The target is an acylphosphatase from Hyphomicrobiales.

Target sequence: MRARATMVFRGVFAPESFAEFMRHRAARLSIAARPRRLEDARIEVEVEGDADLVDMFEMACSLGPLDCLVLDVERVGSEPGSRR

Starting nanobody, numbered sequentially along the chain: EVQLVESGGGLVQAGGSLRLSCAASGFTIGGNAMDWYRQAPGKQRVVVASIVGKSWRDYSNSVKGRFTISRDNAKNTVYLQMNSLKPEDTAVYYCAAYDFSSDPDAYDYWGQGTQVTVSS

This is the structural model for those sequences.
Amino acid sequence: MRARATMVFRGVFAPESFAEFMRHRAARLSIAARPRRLEDARIEVEVEGDADLVDMFEMACSLGPLDCLVLDVERVGSEPGSRR
Amino acid sequence: EVQLVESGGGLVQAGGSLRLSCAASGFTIGGNAMDWYRQAPGKQRVVVASIVGKSWRDYSNSVKGRFTISRDNAKNTVYLQMNSLKPEDTAVYYCAAYDFSSDPDAYDYWGQGTQVTVSS
């Protein structure tokens, strides 16, 4: 099953480090991840792919790289096949 | 109201260069995600470049190494420098902005597009 969602991570970030972490994990999982906001306290990423692999991406990003602290994650707009 | 206006398109010979501009009004580009898309005749609109935050940039494989996305916040404008153009780059190019002030169901904003035609 495919999923499409925007993930909102809240915490304390090195934004460029977190973005590179996301790129690396998305590539390994063969999912699309497009950063939409990269800030010190908030990261937003649009994600699309197999639902189980998207779940794995979320879990991996919740740990994050050593220079980031993830305090919260939520999904918004997670309907399969949603398009603009 | 938010408006995105693309410019800089035109006719160019293969191997040539063009610089597209996307001037934004009604919001400050700042660190928001800004994309360039293109739509070739008879094909779907696809992303070719993105700029997000301070320095994050990403490109499609078909344009990587030839195109460069950039931003000038003083002019509230995003650019696409297109070098080594090929006939396959012929398309309408669109600028798109992420709506960071809206809820998750908000739509991105789009410009009207600028035509790029690369002759062989």

Every structure and effect on binding described here comes from computation, not experiment.

Step 1 is D35->W + D108->W. In CDR1, D35 forms salt bridges with target R34 and R36, while D108 in CDR3 only grazes target R84. The pair is predicted to make the nanobody bind far worse, so the starting design remains the template, the best design so far. The mutant cannot be placed reliably on the target, which leaves no new contacts to read. Replacing an acid that pairs with arginines by a bulky neutral ring is the likely problem, although the two mutations are not separated.

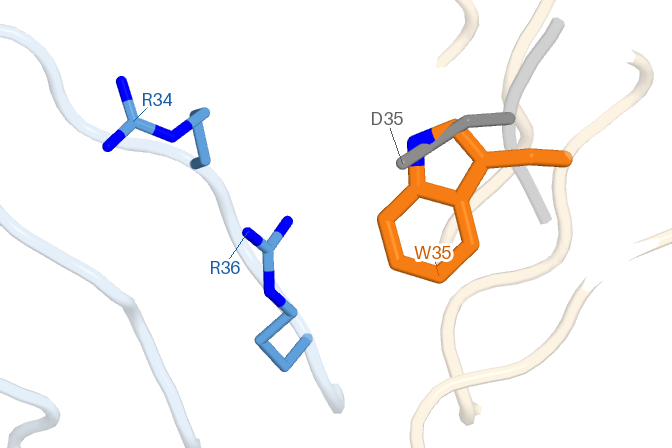
Binder D35->W beside target R34 and R36, with the old side chain gray, the new one orange and target residues blue. Only one of the repeated predictions is pictured each time, with dashes for its possible hydrogen bonds; some don't hold up in repeat predictions, and the text doesn't count them.

Step 2 is D35->P + F100->W. D35 bridges target R34 and R36, and F100 in CDR3 lies against target R37. The computed call is weakened binding relative to the template, which stays. The binder shifts, and P35 has no lasting target contact. W100 still rests on target R37 and adds a backbone hydrogen bond to it, and binder S55 gains one to target E16. However, binder W56 leaves target L38, and binder Y98 loses its hydrogen bond to target E44. The new contacts probably cannot repay these losses and the missing salt bridges.

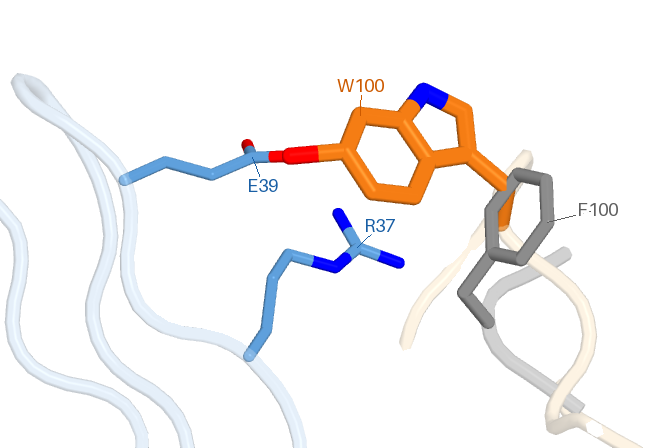
Binder F100->W with target R37 and E39.

Step 3 is D58->K, at a CDR2 residue that forms a salt bridge with target R23. Compared with the template, it produces much looser predicted binding and is dropped. No dependable bound arrangement emerges. The charge reversal would bring a positive side chain toward an arginine, so repulsion is a plausible cause.

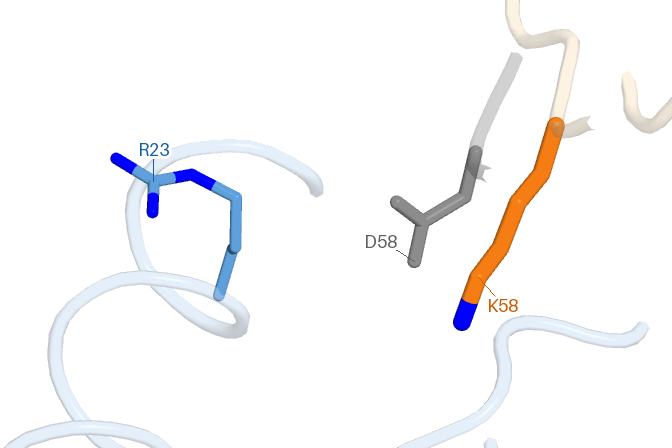
Binder D58->K with target R23.

Step 4 is D58->E + A106->P. D58 pairs with target R23, and A106 in CDR3 has no regular partner on the target. The modelled result is a loss relative to the template, and the pair is set aside. E58 gives up the salt bridge and only brushes target A33 and R34. P106 makes no stable contact, and binder F100 gains one with target E44. Either the lost bridge or proline's restriction of the loop backbone could be responsible, and this step alone cannot tell them apart.

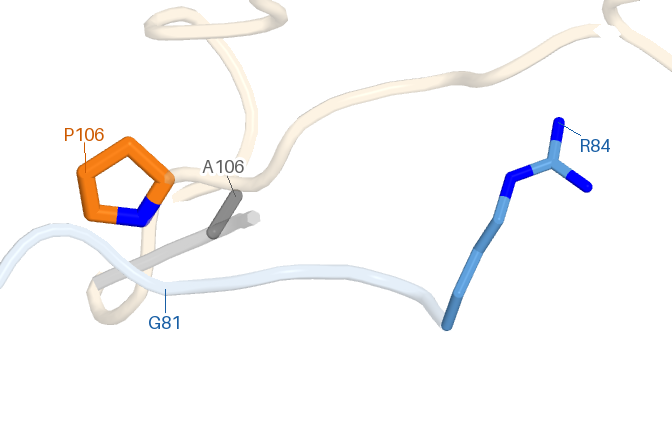
Binder A106->P with target G81 and R84.

Step 5 is P104->G, where the CDR3 proline sits against target V76. With it applied, binding is expected to be roughly maintained, and the template is kept. G104 hardly reaches V76, binder W56 loses target L38, and binder F100 comes off target R37. In exchange, R37 takes a hydrogen bond from binder N32 and a salt bridge from binder D99, while binder S55 makes a backbone hydrogen bond to target E16. A more flexible loop seems to trade one set of contacts for another of similar value.

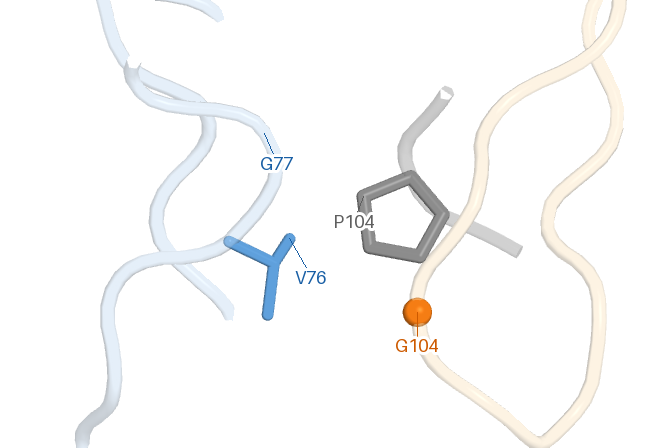
Binder P104->G with target V76 and G77.

Step 6 is W56->Y + D58->E. W56 in CDR2 spans target A19, E20 and R23 on a helix and P35 and L38 on a strand, and D58 bridges R23. The prediction is a probable wash, so the template does not change. The smaller Y56 keeps target A19, P35 and L38, while E58 is only marginally in reach of R23. Binder N32 gains a hydrogen bond to target R37, and binder F100 moves from R37 to target E44 and V76. Those gains may offset the thinner coverage of the helix.

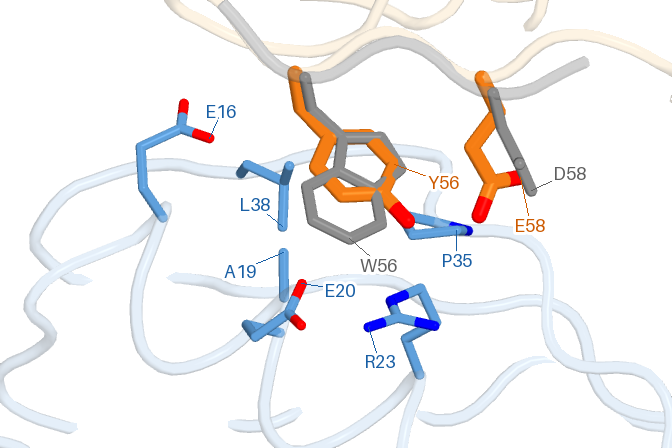
Binder W56->Y + D58->E with target E16, A19, E20, R23, P35 and L38.

Step 7 is D58->E alone, lengthening the acid that pairs with target R23. It makes the nanobody bind better in the model, and this variant becomes the template. The binder repositions, with E58 lightly touching target A33, R34 and P35, and binder F100 leaving target R37 for V76. The R23 bridge is evidently dispensable. Keeping a negative charge near this arginine-rich surface while allowing a different seating may be what helps. By comparison, A106->P and W56->Y now look unfavorable, at least alongside E58.

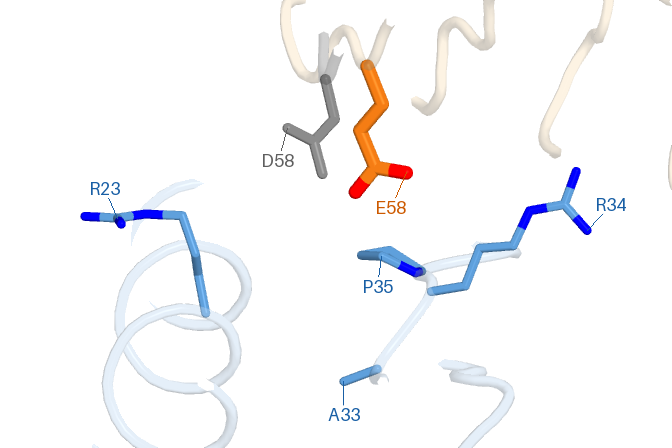
Binder D58->E with target R23, A33, R34 and P35.

Step 8 is N32->Q + F100->R. N32 in CDR1 skims target R36, R37 and E39, and F100 now rests on target V76. The computed call is improved binding, and both mutations join the template. The binder shifts again. Q32 keeps the same faint contacts, while R100 forms a salt bridge with target E46. That charge pair on an acidic stretch of strand is the most visible explanation, but a contribution from Q32 cannot be excluded.

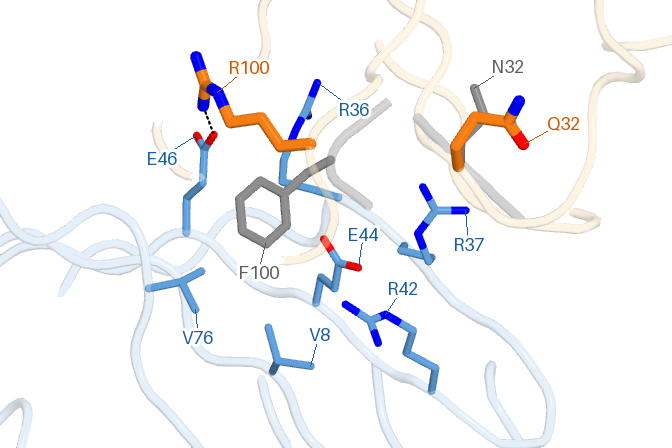
Binder N32->Q + F100->R with target V8, R36, R37, R42, E44, E46 and V76.

Step 9 is V52->L + P104->A. V52 in CDR2 nestles against target P35, R36, R37 and L38, and P104 now just reaches target G77. Against the template, the pair produces far looser predicted binding and is discarded. Both new residues keep their predecessors' partners, but the surroundings change. Binder K54 and S55 gain hydrogen bonds to target E16, framework Y37 loses its hydrogen bond to target R34, and binder W56 loses target E20 and L38. Leucine's different branching may pry neighboring contacts apart, though A104 could share the blame.

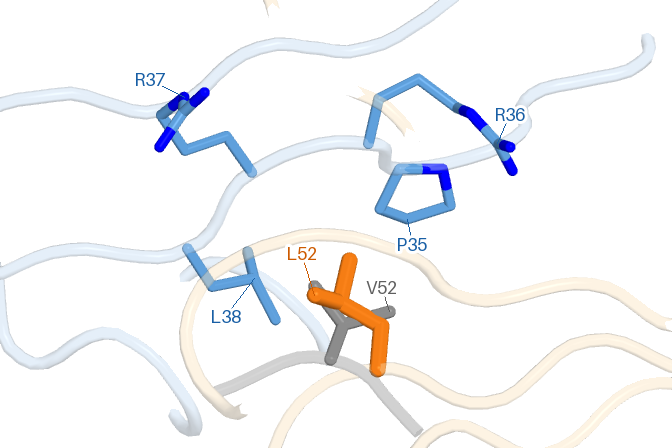
Binder V52->L with target P35, R36, R37 and L38.

Step 10 is G31->R + R100->T. G31 in CDR1 shares a backbone-to-backbone hydrogen bond with target L38, and R100 bridges target E46. The modelled result is a large loss, and the template stands. R31 preserves the backbone bond and leans on target E39. T100 lies against target R37 without the salt bridge, and binder Y107 picks up target R84. The cost may come from losing the polar link at 100, from putting a large cation near the target's arginines, or from both.

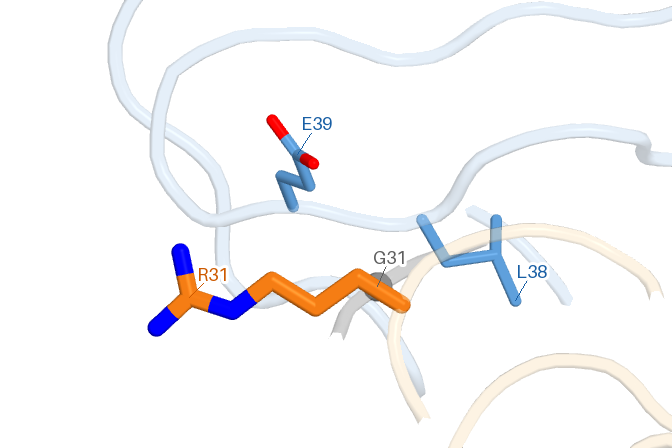
Binder G31->R with target L38 and E39.

Step 11 is V52->I, at the valine that contacts target P35 through L38. With it applied, predicted binding is about the same, and the template keeps valine. I52 covers the same stretch, binder S55 gains a hydrogen bond to target E16, and binder W56 loses target P35. Isoleucine branches at the beta carbon as valine does, which may explain why its extra bulk is tolerated.

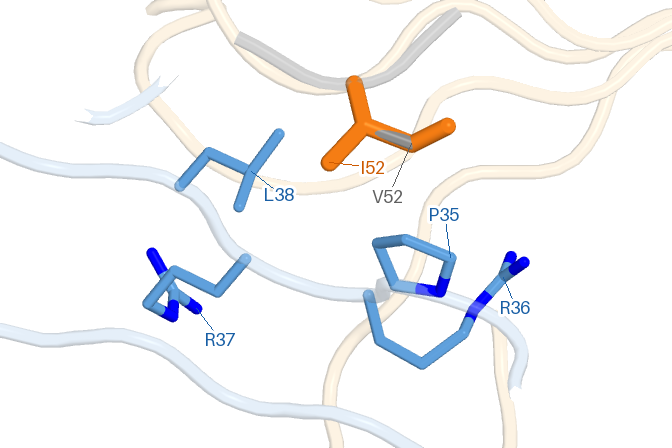
Binder V52->I with target P35, R36, R37 and L38.

Step 12 is G31->D + Q32->N. G31 bonds to the backbone of target L38, and Q32 sits at the fringe of target R36, R37 and E39. The prediction is a probable impairment, so neither mutation is kept. D31 has no persistent contact, and N32 grazes only R37. Binder S55 gains a hydrogen bond to target E16, but the backbone bond between binder A33 and target R36 disappears, as does the bridge from binder R100 to target E46. CDR1 appears to peel away from the target strand, suggesting that its backbone pairing matters more than an added negative charge.

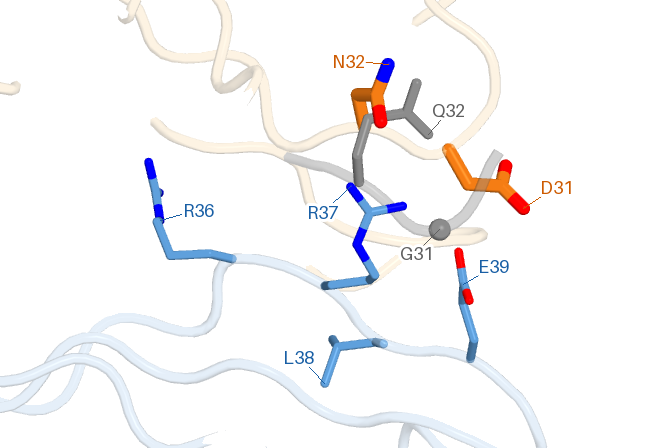
Binder G31->D + Q32->N with target R36, R37, L38 and E39.

Step 13 is R100->S + P104->G. R100 pairs with target E46, and P104 lightly meets target G77. The mutant is predicted to bind much as the template does and is not adopted. S100 hydrogen-bonds to target R37 and E44, and G104 brushes target R42 and V76. Binder K54 and S55 gain bonds to target E16, while binder W56 loses target E20 and L38. In this setting, new hydrogen bonds seem able to stand in for the salt bridge.

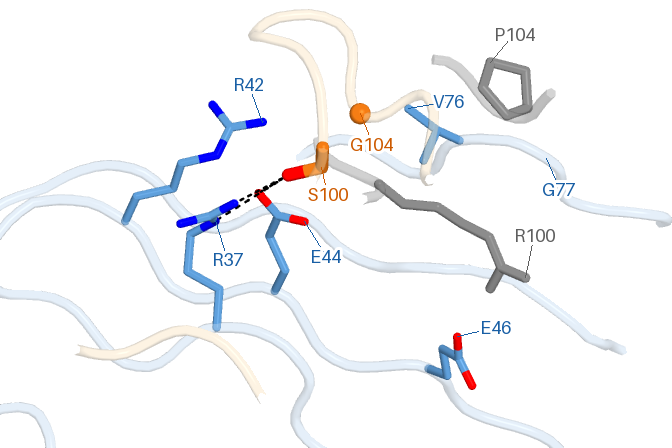
Binder R100->S + P104->G with target R37, R42, E44, E46, V76 and G77.

Step 14 is S55->E, at a CDR2 residue whose backbone hydrogen-bonds to target E16. The computed call is essentially unchanged binding, and serine stays. E55 makes the same bond. A contact made through the backbone probably depends little on the side chain, even when that places one acid near another.

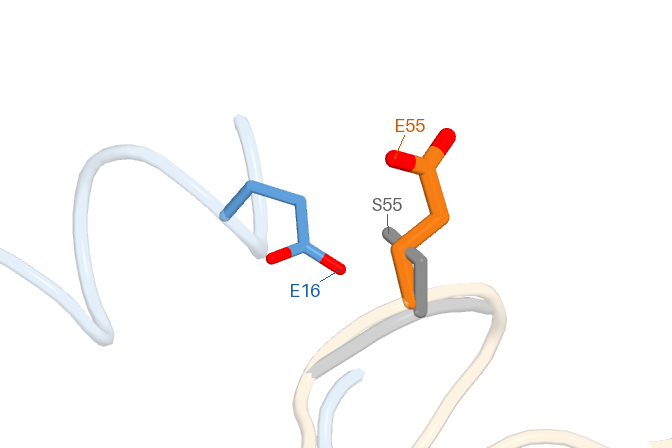
Binder S55->E with target E16.

Step 15 is V52->I + P104->Y. V52 lies on target P35 through L38, and P104 grazes target G77. Compared with the template, the pair produces tighter predicted binding and is carried forward. I52 and Y104 keep those same contacts. Binder R100 switches its salt bridge from target E46 to E44 and settles onto target V76. As in step 11, binder S55 gains a bond to target E16 and binder W56 loses target P35. Since V52->I alone is neutral, the gain seems to need Y104, possibly together with I52, and may arise indirectly through a reshaped CDR3.

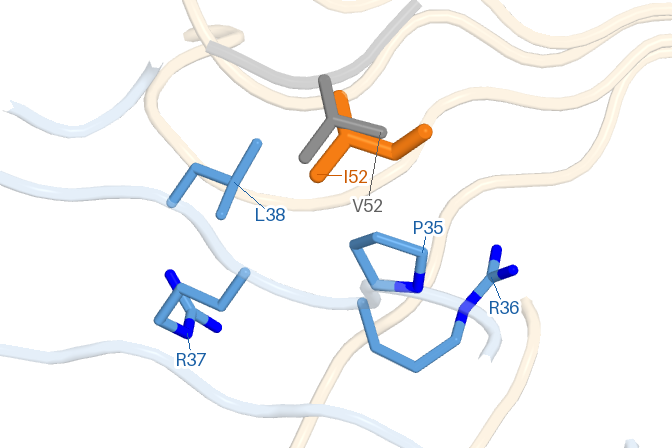
Binder V52->I beside target P35, R36, R37 and L38.

Step 16 is Y98->F + D103->Q, both in CDR3. Y98 rests on target R36 and hydrogen-bonds to target E44. D103 contacts target V76 and pairs backbone to backbone with target G77, while lying near the like charge of target E74. The modelled result is a large loss, and the template is retained. F98 scarcely touches R36, and Q103 has no sustained contact. Binder D35 also loses its bridge to target R34, and binder R100 leaves V76. Losing the tyrosine hydroxyl and the backbone pairing probably outweighs any relief of repulsion, though neither mutation is tested alone.

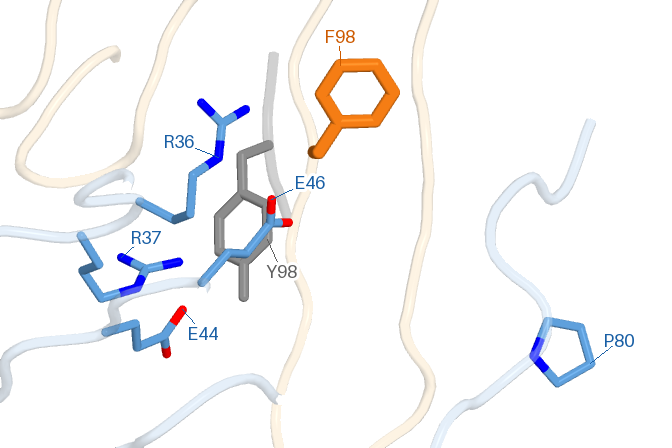
Binder Y98->F with target R36, R37, E44, E46 and P80.

The best design overall is the template from step 15, carrying N32->Q + V52->I + D58->E + F100->R + P104->Y. It is predicted to bind far better than the start, and its interface is modelled with confidence.

Final sequence: EVQLVESGGGLVQAGGSLRLSCAASGFTIGGQAMDWYRQAPGKQRVVVASIIGKSWREYSNSVKGRFTISRDNAKNTVYLQMNSLKPEDTAVYYCAAYDRSSDYDAYDYWGQGTQVTVSS

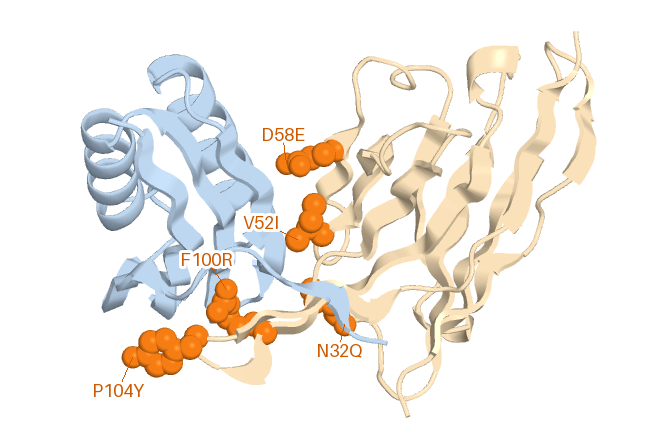
The final complex, with the target pale blue, the binder pale orange and side chains that differ from the start as orange spheres.

The predictions favor a binder that grips the target strand from R34 to L38. Binder G31 and A33 pair with its backbone, an acid at 35 meets target R34 and R36, and binder Y37 adds a hydrogen bond to R34. A beta-branched hydrophobic residue at 52 covers the same strand, while a large aromatic at 56, preferably tryptophan, reaches the adjacent helix. At binder position 58, glutamate is favored over aspartate, and position 55 accepts serine or glutamate.

In CDR3, the models favor Y98 bonded to target E44, D103 held against target V76 and G77, and a side chain at 100 that bonds to target E44 or E46, as arginine does and serine can. Tyrosine at 104 is favored alongside I52 despite little direct contact.

The clearest thing to avoid is a positive charge at binder position 58. Paired mutations also argue, less decisively, against removing the acid at 35, putting charged residues at 31, leucine at 52 or proline at 106, and replacing Y98 and D103 together.